Nanobody design against the Uvp1 catalytic domain

A histidine on a β-strand, next to the exposed face of a helix, marks this site on Escherichia coli protein Uvp1. The target is the protein's resolvase/invertase-type recombinase catalytic domain, and the binder is a 115-residue nanobody. All complexes here are computer models, and the outcomes drawn from them are predicted rather than measured.

Target sequence: MIIGYARKSTHLQDVTHQVDELTKAGCEQIYHEQISRGGSKRAKNGAPELENCLKALREGDTLVVWALDRLGGSLSQVITLLDDLKKRGITFIAIKDRIDTSAPVIGEIYTHLMAIFSNFERNRNIERTRSGLAAARARG

Starting nanobody: QLQLVESGGGLVQAGGSMRLSCAASRNVDFIWEGWHRQAPGKQRELVAKIFDGDTDYADSVKGRFTISRDNTKNTVYLQMNSLKVEDTAVYYCAALDSNGHNLYWGQGTQVTVSS

Computed backbone of the complex, before any changes:
């Protein structure tokens, strides 16, 4: 049916907003990565609850997230996921990003994805550059 | 197996007060608990919630409604004051499991505010 997925960001209020919006969207189940007040060290690497969610989804179901950046990963990983969901007959919705794969014009969905992910890649490139400079200095 | 049961609804005159209760059939940790309402012909809306101890309200009910939890009774309350005719709706409680993925819903309780 309608299944939601929520993942903690760096801001606790963002998690509660995700659950609010997923509940308003009519989600019957909400898979959430374990939420911790103890900071990033308690968050697991990877996304085991996303994997469980994807296993539970069936043809005719809808997967809802608040925003694509809650999935994590690269643009190519998200495109691969959306293609897999489409092949499985599963609708995907990202509420904030206004993505809905039940819409009749799939090309507009990919255009929105490219615009959204350019912001993600910019932020990740900044972090990678800072980490790479630190590692080079340590070797030097 | 887990059930949420609403109670406390009914008929009340405008300007009056009413308290709704949502009792859980088992002691389960919930990360999110909330009250929704649905008036005839309208979409369901979230009116009040508790997330990890923090409360929040829709603008339409701020200052009039208060959500609270009694952990000893596994019960969430919605205190509704200064009721208006437009508060007339079926009120549903909902709760999200802290350690799972189930979103539980109550069956709903009717609140009717008469002028």
């Amino acid at each position: 049916m309608i299944i939601g997925y929520a993942r903690k960001s760096t801001h606790l209020q963002d998690v509660t907003h995700q659950v609010d919006e997923l509940t308003k969207a009519g989600c019957e189940q909400i898979y959430h990565e374990q939420i911790s007040r103890g900071g990033s060290k308690r968050a697991k690497n990877g996304a085991p609850e996303l994997e469980n969610c994807l296993k539970a989804l069936r043809e005719g179901d809808t997967l809802v997230v608040w925003a694509l950046d809650r999935l994590g990963g690269s643009l190519s990983q998200v495109i691969t996921l959306l293609d897999d969901l489409k092949k499985r007959g599963i609708t995907f919705i990202a509420i904030k990003d206004r993505i809905d794969t039940s819409a009749p014009v799939i090309g507009e969905i990919y255009t929105h994805l490219m615009a959204i992910f350019s912001n993600f890649e910019r932020n990740r490139n900044i972090e990678r550059t800072r980490s790479g400079l630190a590692a080079a200095r340590a070797r030097g | 197996q887990l059930q949420l049961v609403e109670s406390g609804g009914g008929l009340v005159q405008a300007g009056g007060s009413m308290r709704l209760s949502c009792a859980a059939s088992r002691n389960v940790d919930f990360i999110w608990e909330g009250w929704h309402r649905q008036a005839p012909g309208k979409q369901r809306e979230l009116v009040a919630k508790i997330f990890d101890g923090d409360t929040d309200y829709a603008d339409s009910v701020k200052g009039r409604f208060t959500i609270s939890r009694d952990n000893t009774k596994n019960t969430v309350y919605l205190q509704m004051n200064s009721l208006k005719v437009e508060d007339t709706a079926v009120y549903y409680c909902a709760a999200l499991d802290s350690n799972g993925h189930n979103l539980y819903w109550g069956q709903g309780t009717q609140v009717t505010v008469s002028s």

Numbering runs sequentially along each chain and follows no antibody scheme. At the start, the binder's CDR3 lies along target Gln29, Ile30, Tyr31 and that histidine, His32. CDR1, CDR2 and several framework residues meet the target helix carrying Thr16, Val19, Asp20 and Thr23. Each step modifies the best design so far, called the parent, and is ranked against it.

1. Binder His101 to Tyr, in CDR3, ranks lower than the parent. Both rings rest against target Gln29 and Tyr31, and the backbone hydrogen bond to Ile30 survives, but the histidine's hydrogen bond to Tyr31 is lost. That may contribute, although contacts around target Arg37 also rearrange.

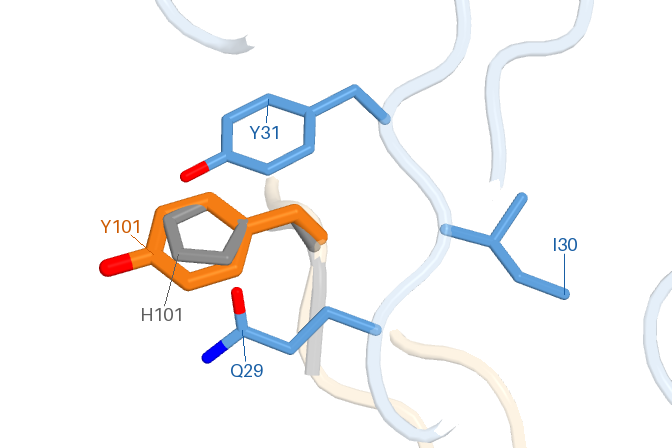
His101 to Tyr, with the old side chain gray, the new one orange, and target Gln29, Ile30 and Tyr31 blue. Only one of the repeated predictions is pictured each time, with dashes for its possible hydrogen bonds; the discussion ignores those that don't recur across predictions.

2. Binder His101 to Pro ranks higher and becomes the parent. Proline keeps the same packing and the backbone bond to target Ile30. It too gives up the hydrogen bond to target Tyr31, so that bond is dispensable and cannot alone explain step 1. Proline's ring restricts the backbone and may hold CDR3 in a shape suited to the strand.

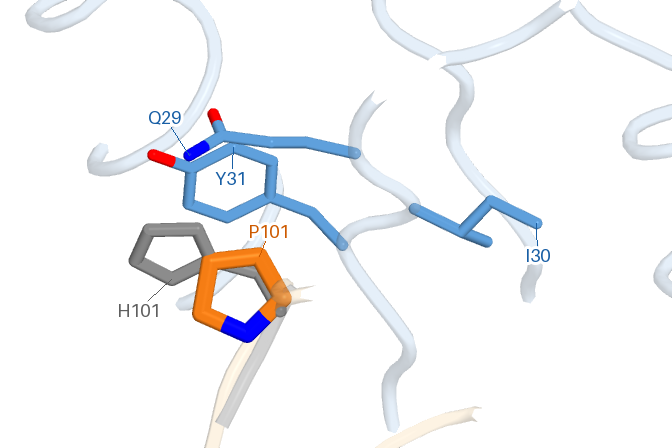
His101 to Pro beside target Gln29, Ile30 and Tyr31.

3. Changing binder Leu96 to Gln, also in CDR3, leaves the ranking about level, and the parent stays. Leucine sits against target Val19, Ile30 and His32, whereas glutamine hydrogen-bonds to His32 and the Ile30 backbone. The polar bonds appear to compensate for the lost nonpolar packing without adding anything further.

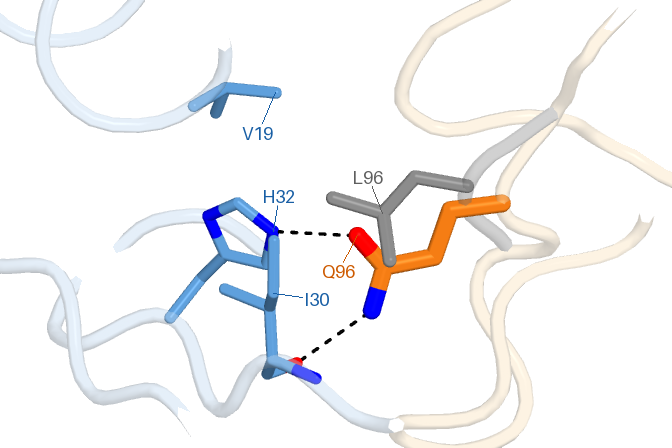
Leu96 to Gln with target Val19, Ile30 and His32.

4. In CDR1, binder Ile31 to Tyr ranks lower. Isoleucine touches target Ile35, while the larger tyrosine reaches Val15, His32 and Gln34 and hydrogen-bonds to the last. Meanwhile binder Trp32 and Leu103 leave target Thr23, and binder His36 meets it. The ring may win its new contacts at the expense of the surrounding fit.

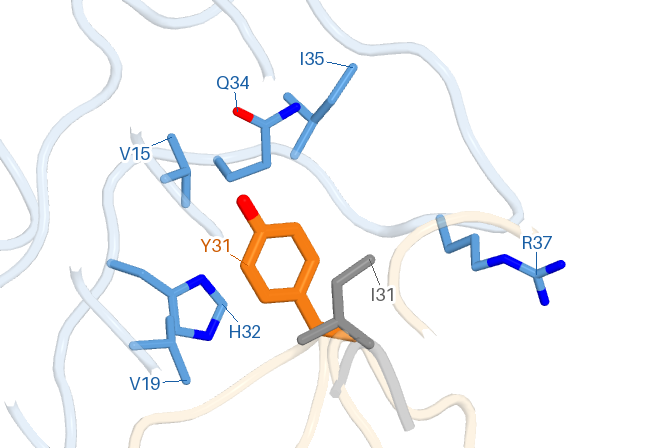
Ile31 to Tyr among target Val15, His32, Gln34 and Ile35.

5. With binder Leu103 to Lys, in CDR3, the design ranks far lower. Leucine lies against target Thr23, but the lysine variant has no reliably modeled placement, so its contacts cannot be read. A charged group may be poorly tolerated where a nonpolar side chain was seated.

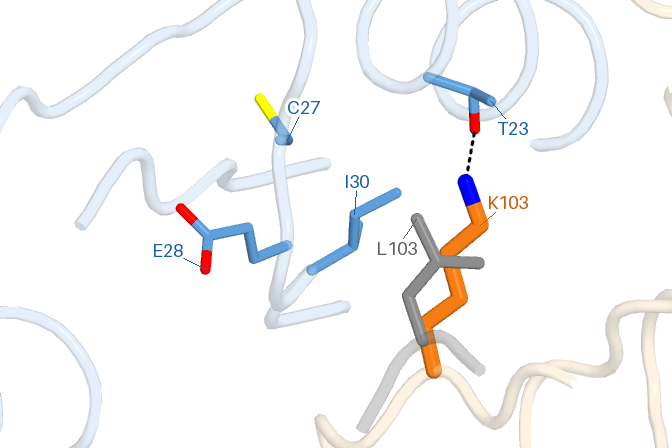
Leu103 to Lys near target Thr23, Cys27, Glu28 and Ile30.

6. Two binder replacements together, Ile31 to Glu and Leu103 to Met, rank far lower. The parent's residues touch target Ile35 and Thr23 respectively, and the variant yields no trustworthy complex for comparison. The added charge, the loss of leucine's branched shape, or both could be responsible.

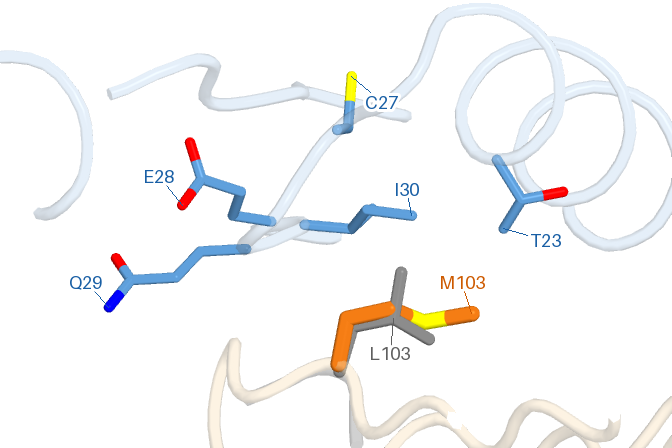
Leu103 to Met with target Thr23, Cys27, Glu28, Gln29 and Ile30.

7. Binder Gly100 to Asn, in CDR3, ranks lower. The backbone hydrogen bond to target His32 remains, but neighboring binder Pro101 and Asn102 both lose contact with target Gln29. Glycine allows backbone angles that are harder for other residues, so adding a side chain may distort this part of the loop.

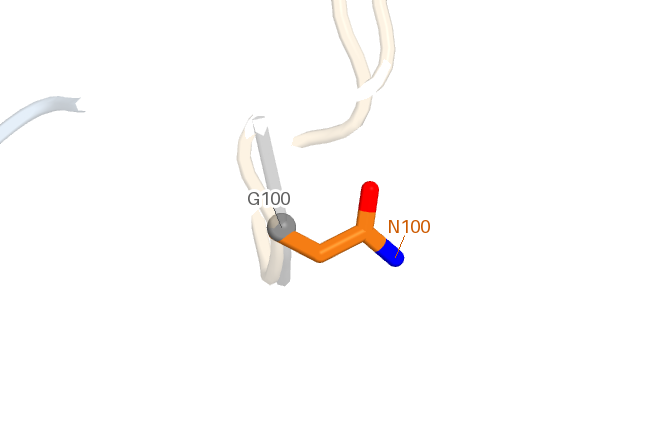
Gly100 to Asn, with no target residue near enough to draw.

8. Reversing a CDR2 charge, binder Asp54 to Lys, makes little difference to the ranking and is not carried forward. Neither side chain keeps a consistent contact with the target, which probably explains the tolerance despite a few contact shifts elsewhere.

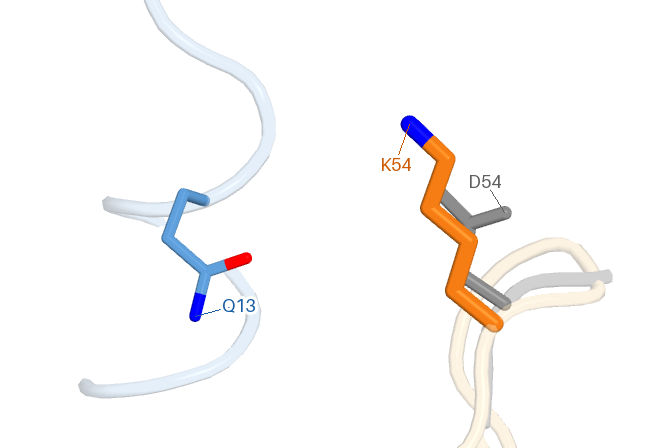
Asp54 to Lys near target Gln13.

9. The CDR1 pair, binder Ile31 to Leu and Trp32 to Tyr, ranks slightly higher and gives the new parent. Position 31 moves from target Ile35 to His32. Tyrosine keeps tryptophan's contact with target Val19 but lacks its Thr23 packing and Asp20 hydrogen bond, and binder Leu103 also leaves Thr23. These contacts do not explain the small gain, and neither replacement can be credited alone.

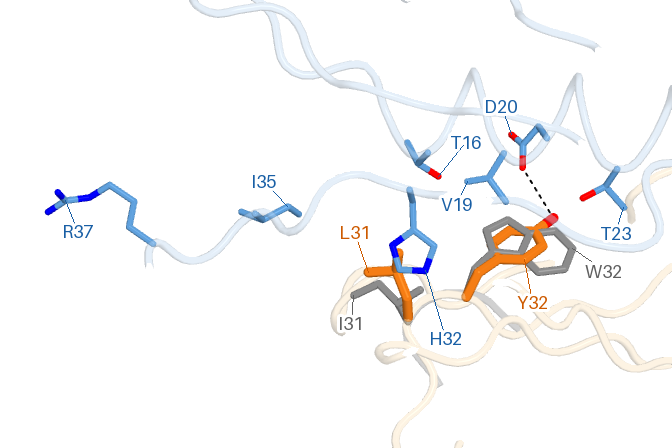
Ile31 to Leu and Trp32 to Tyr, with target Val19, Asp20, Thr23, His32 and Ile35.

10. Taking binder Tyr32 to Arg ranks higher, and the replacement is kept. Arginine still lies against target Val19 and adds a salt bridge to Asp20, while binder Leu103 regains target Thr23. Its long aliphatic stem and positive tip seem well matched to a spot where a nonpolar residue adjoins an acidic one.

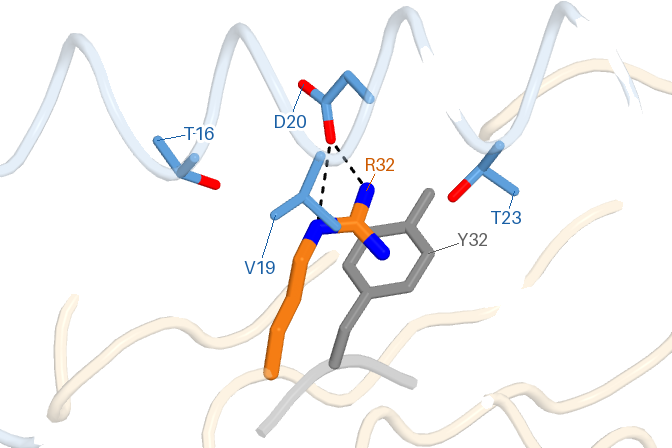
Tyr32 to Arg facing target Thr16, Val19, Asp20 and Thr23.

11. Binder Pro101 to Leu ranks far lower. Proline sits on target Gln29 and Tyr31 with its backbone bonded to Ile30, whereas the leucine variant cannot be placed with any certainty. Nonpolar character alone appears insufficient, and the position may depend on ring shape or backbone restraint.

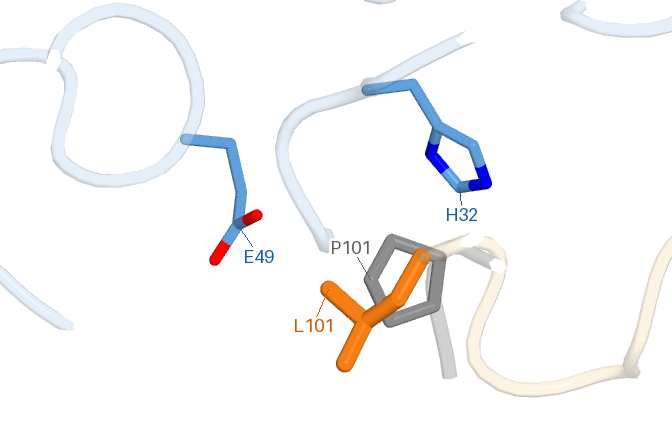
Pro101 to Leu, with the parent overlaid on the new pose and target His32 and Glu49 drawn.

12. After binder Leu103 to Ala, the design ranks far lower. The short side chain loses target Thr23 and only grazes Glu28. Binder Leu31, Arg32 and Lys49 also lose their packing against target His32, Val19 and Asp20 respectively. Leucine's bulk may therefore help to seat the wider interface.

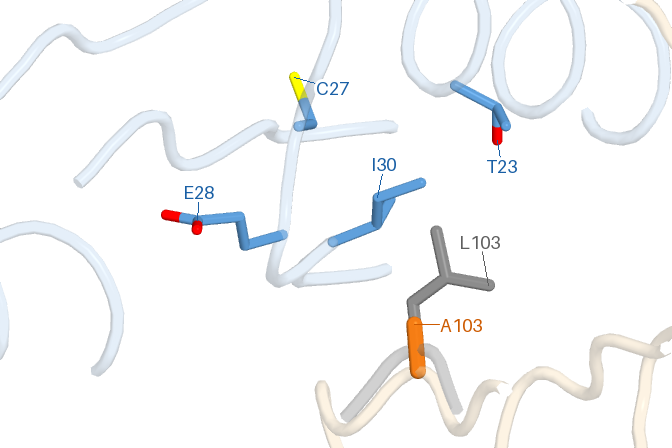
Leu103 to Ala near target Thr23, Cys27, Glu28 and Ile30.

13. Binder Pro101 to Tyr ranks lower. Tyrosine preserves the packing against target Gln29 and Tyr31 and the backbone bond to Ile30, but binder Asn102 loses its hydrogen bond to Gln29. With direct contacts so alike, proline's advantage plausibly lies in loop geometry.

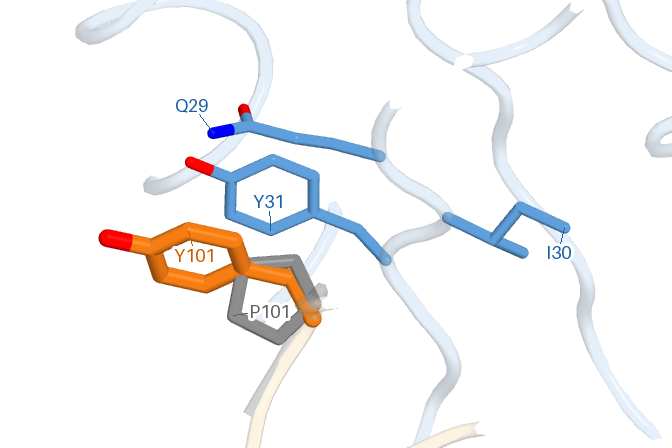
Pro101 to Tyr beside target Gln29, Ile30 and Tyr31.

14. Binder Leu103 to Lys, now made in the parent carrying Leu31 and Arg32, ranks far lower. As in step 5, leucine's contact with target Thr23 gives way to a model too uncertain to interpret. The revised CDR1 does not make lysine acceptable here.

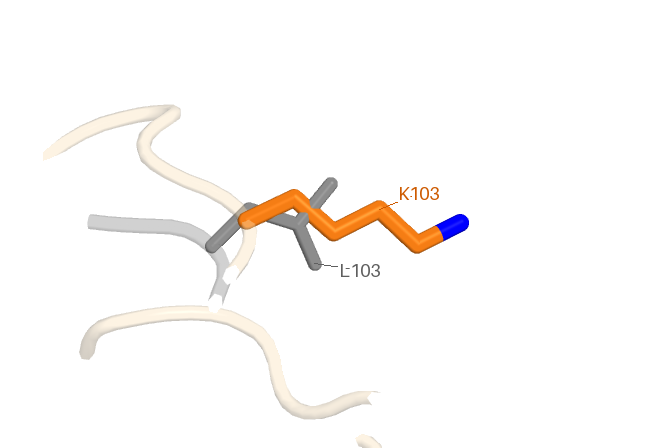
Leu103 to Lys, with the parent overlaid on the new pose and no target residue near enough to draw.

The best design overall comes from step 10 and differs from the start by Ile31 to Leu, Trp32 to Arg and His101 to Pro. It ranks far higher than the starting nanobody, and its interface is predicted with confidence.

Final nanobody: QLQLVESGGGLVQAGGSMRLSCAASRNVDFLREGWHRQAPGKQRELVAKIFDGDTDYADSVKGRFTISRDNTKNTVYLQMNSLKVEDTAVYYCAALDSNGPNLYWGQGTQVTVSS

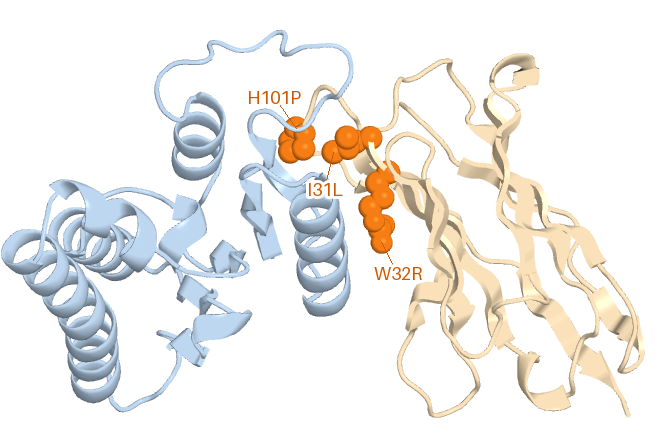
The final complex, with the target pale blue, the binder pale orange and the side chains that differ from the start as orange spheres.

Along the target strand, the predictions favor a CDR3 held by backbone hydrogen bonds, from binder Asp97 and Gly100 to target His32 and from binder Pro101 to target Ile30. Proline is preferred at 101 over histidine, tyrosine and especially leucine, and glycine at 100 over asparagine. Binder position 96 accepts either leucine's packing or glutamine's hydrogen bonds.

Along the helix, they favor arginine at binder position 32, covering target Val19 and joining binder Lys49 in salt bridges to target Asp20. Binder Phe51 and Trp105 supply further packing, though they, like Lys49, are untested. Position 103, beside target Thr23, appears to need a bulky nonpolar side chain and is best left as leucine. The models argue against lysine or alanine there, tyrosine at 31, and Glu31 combined with Met103, while reversing the charge at 54 brings no predicted benefit.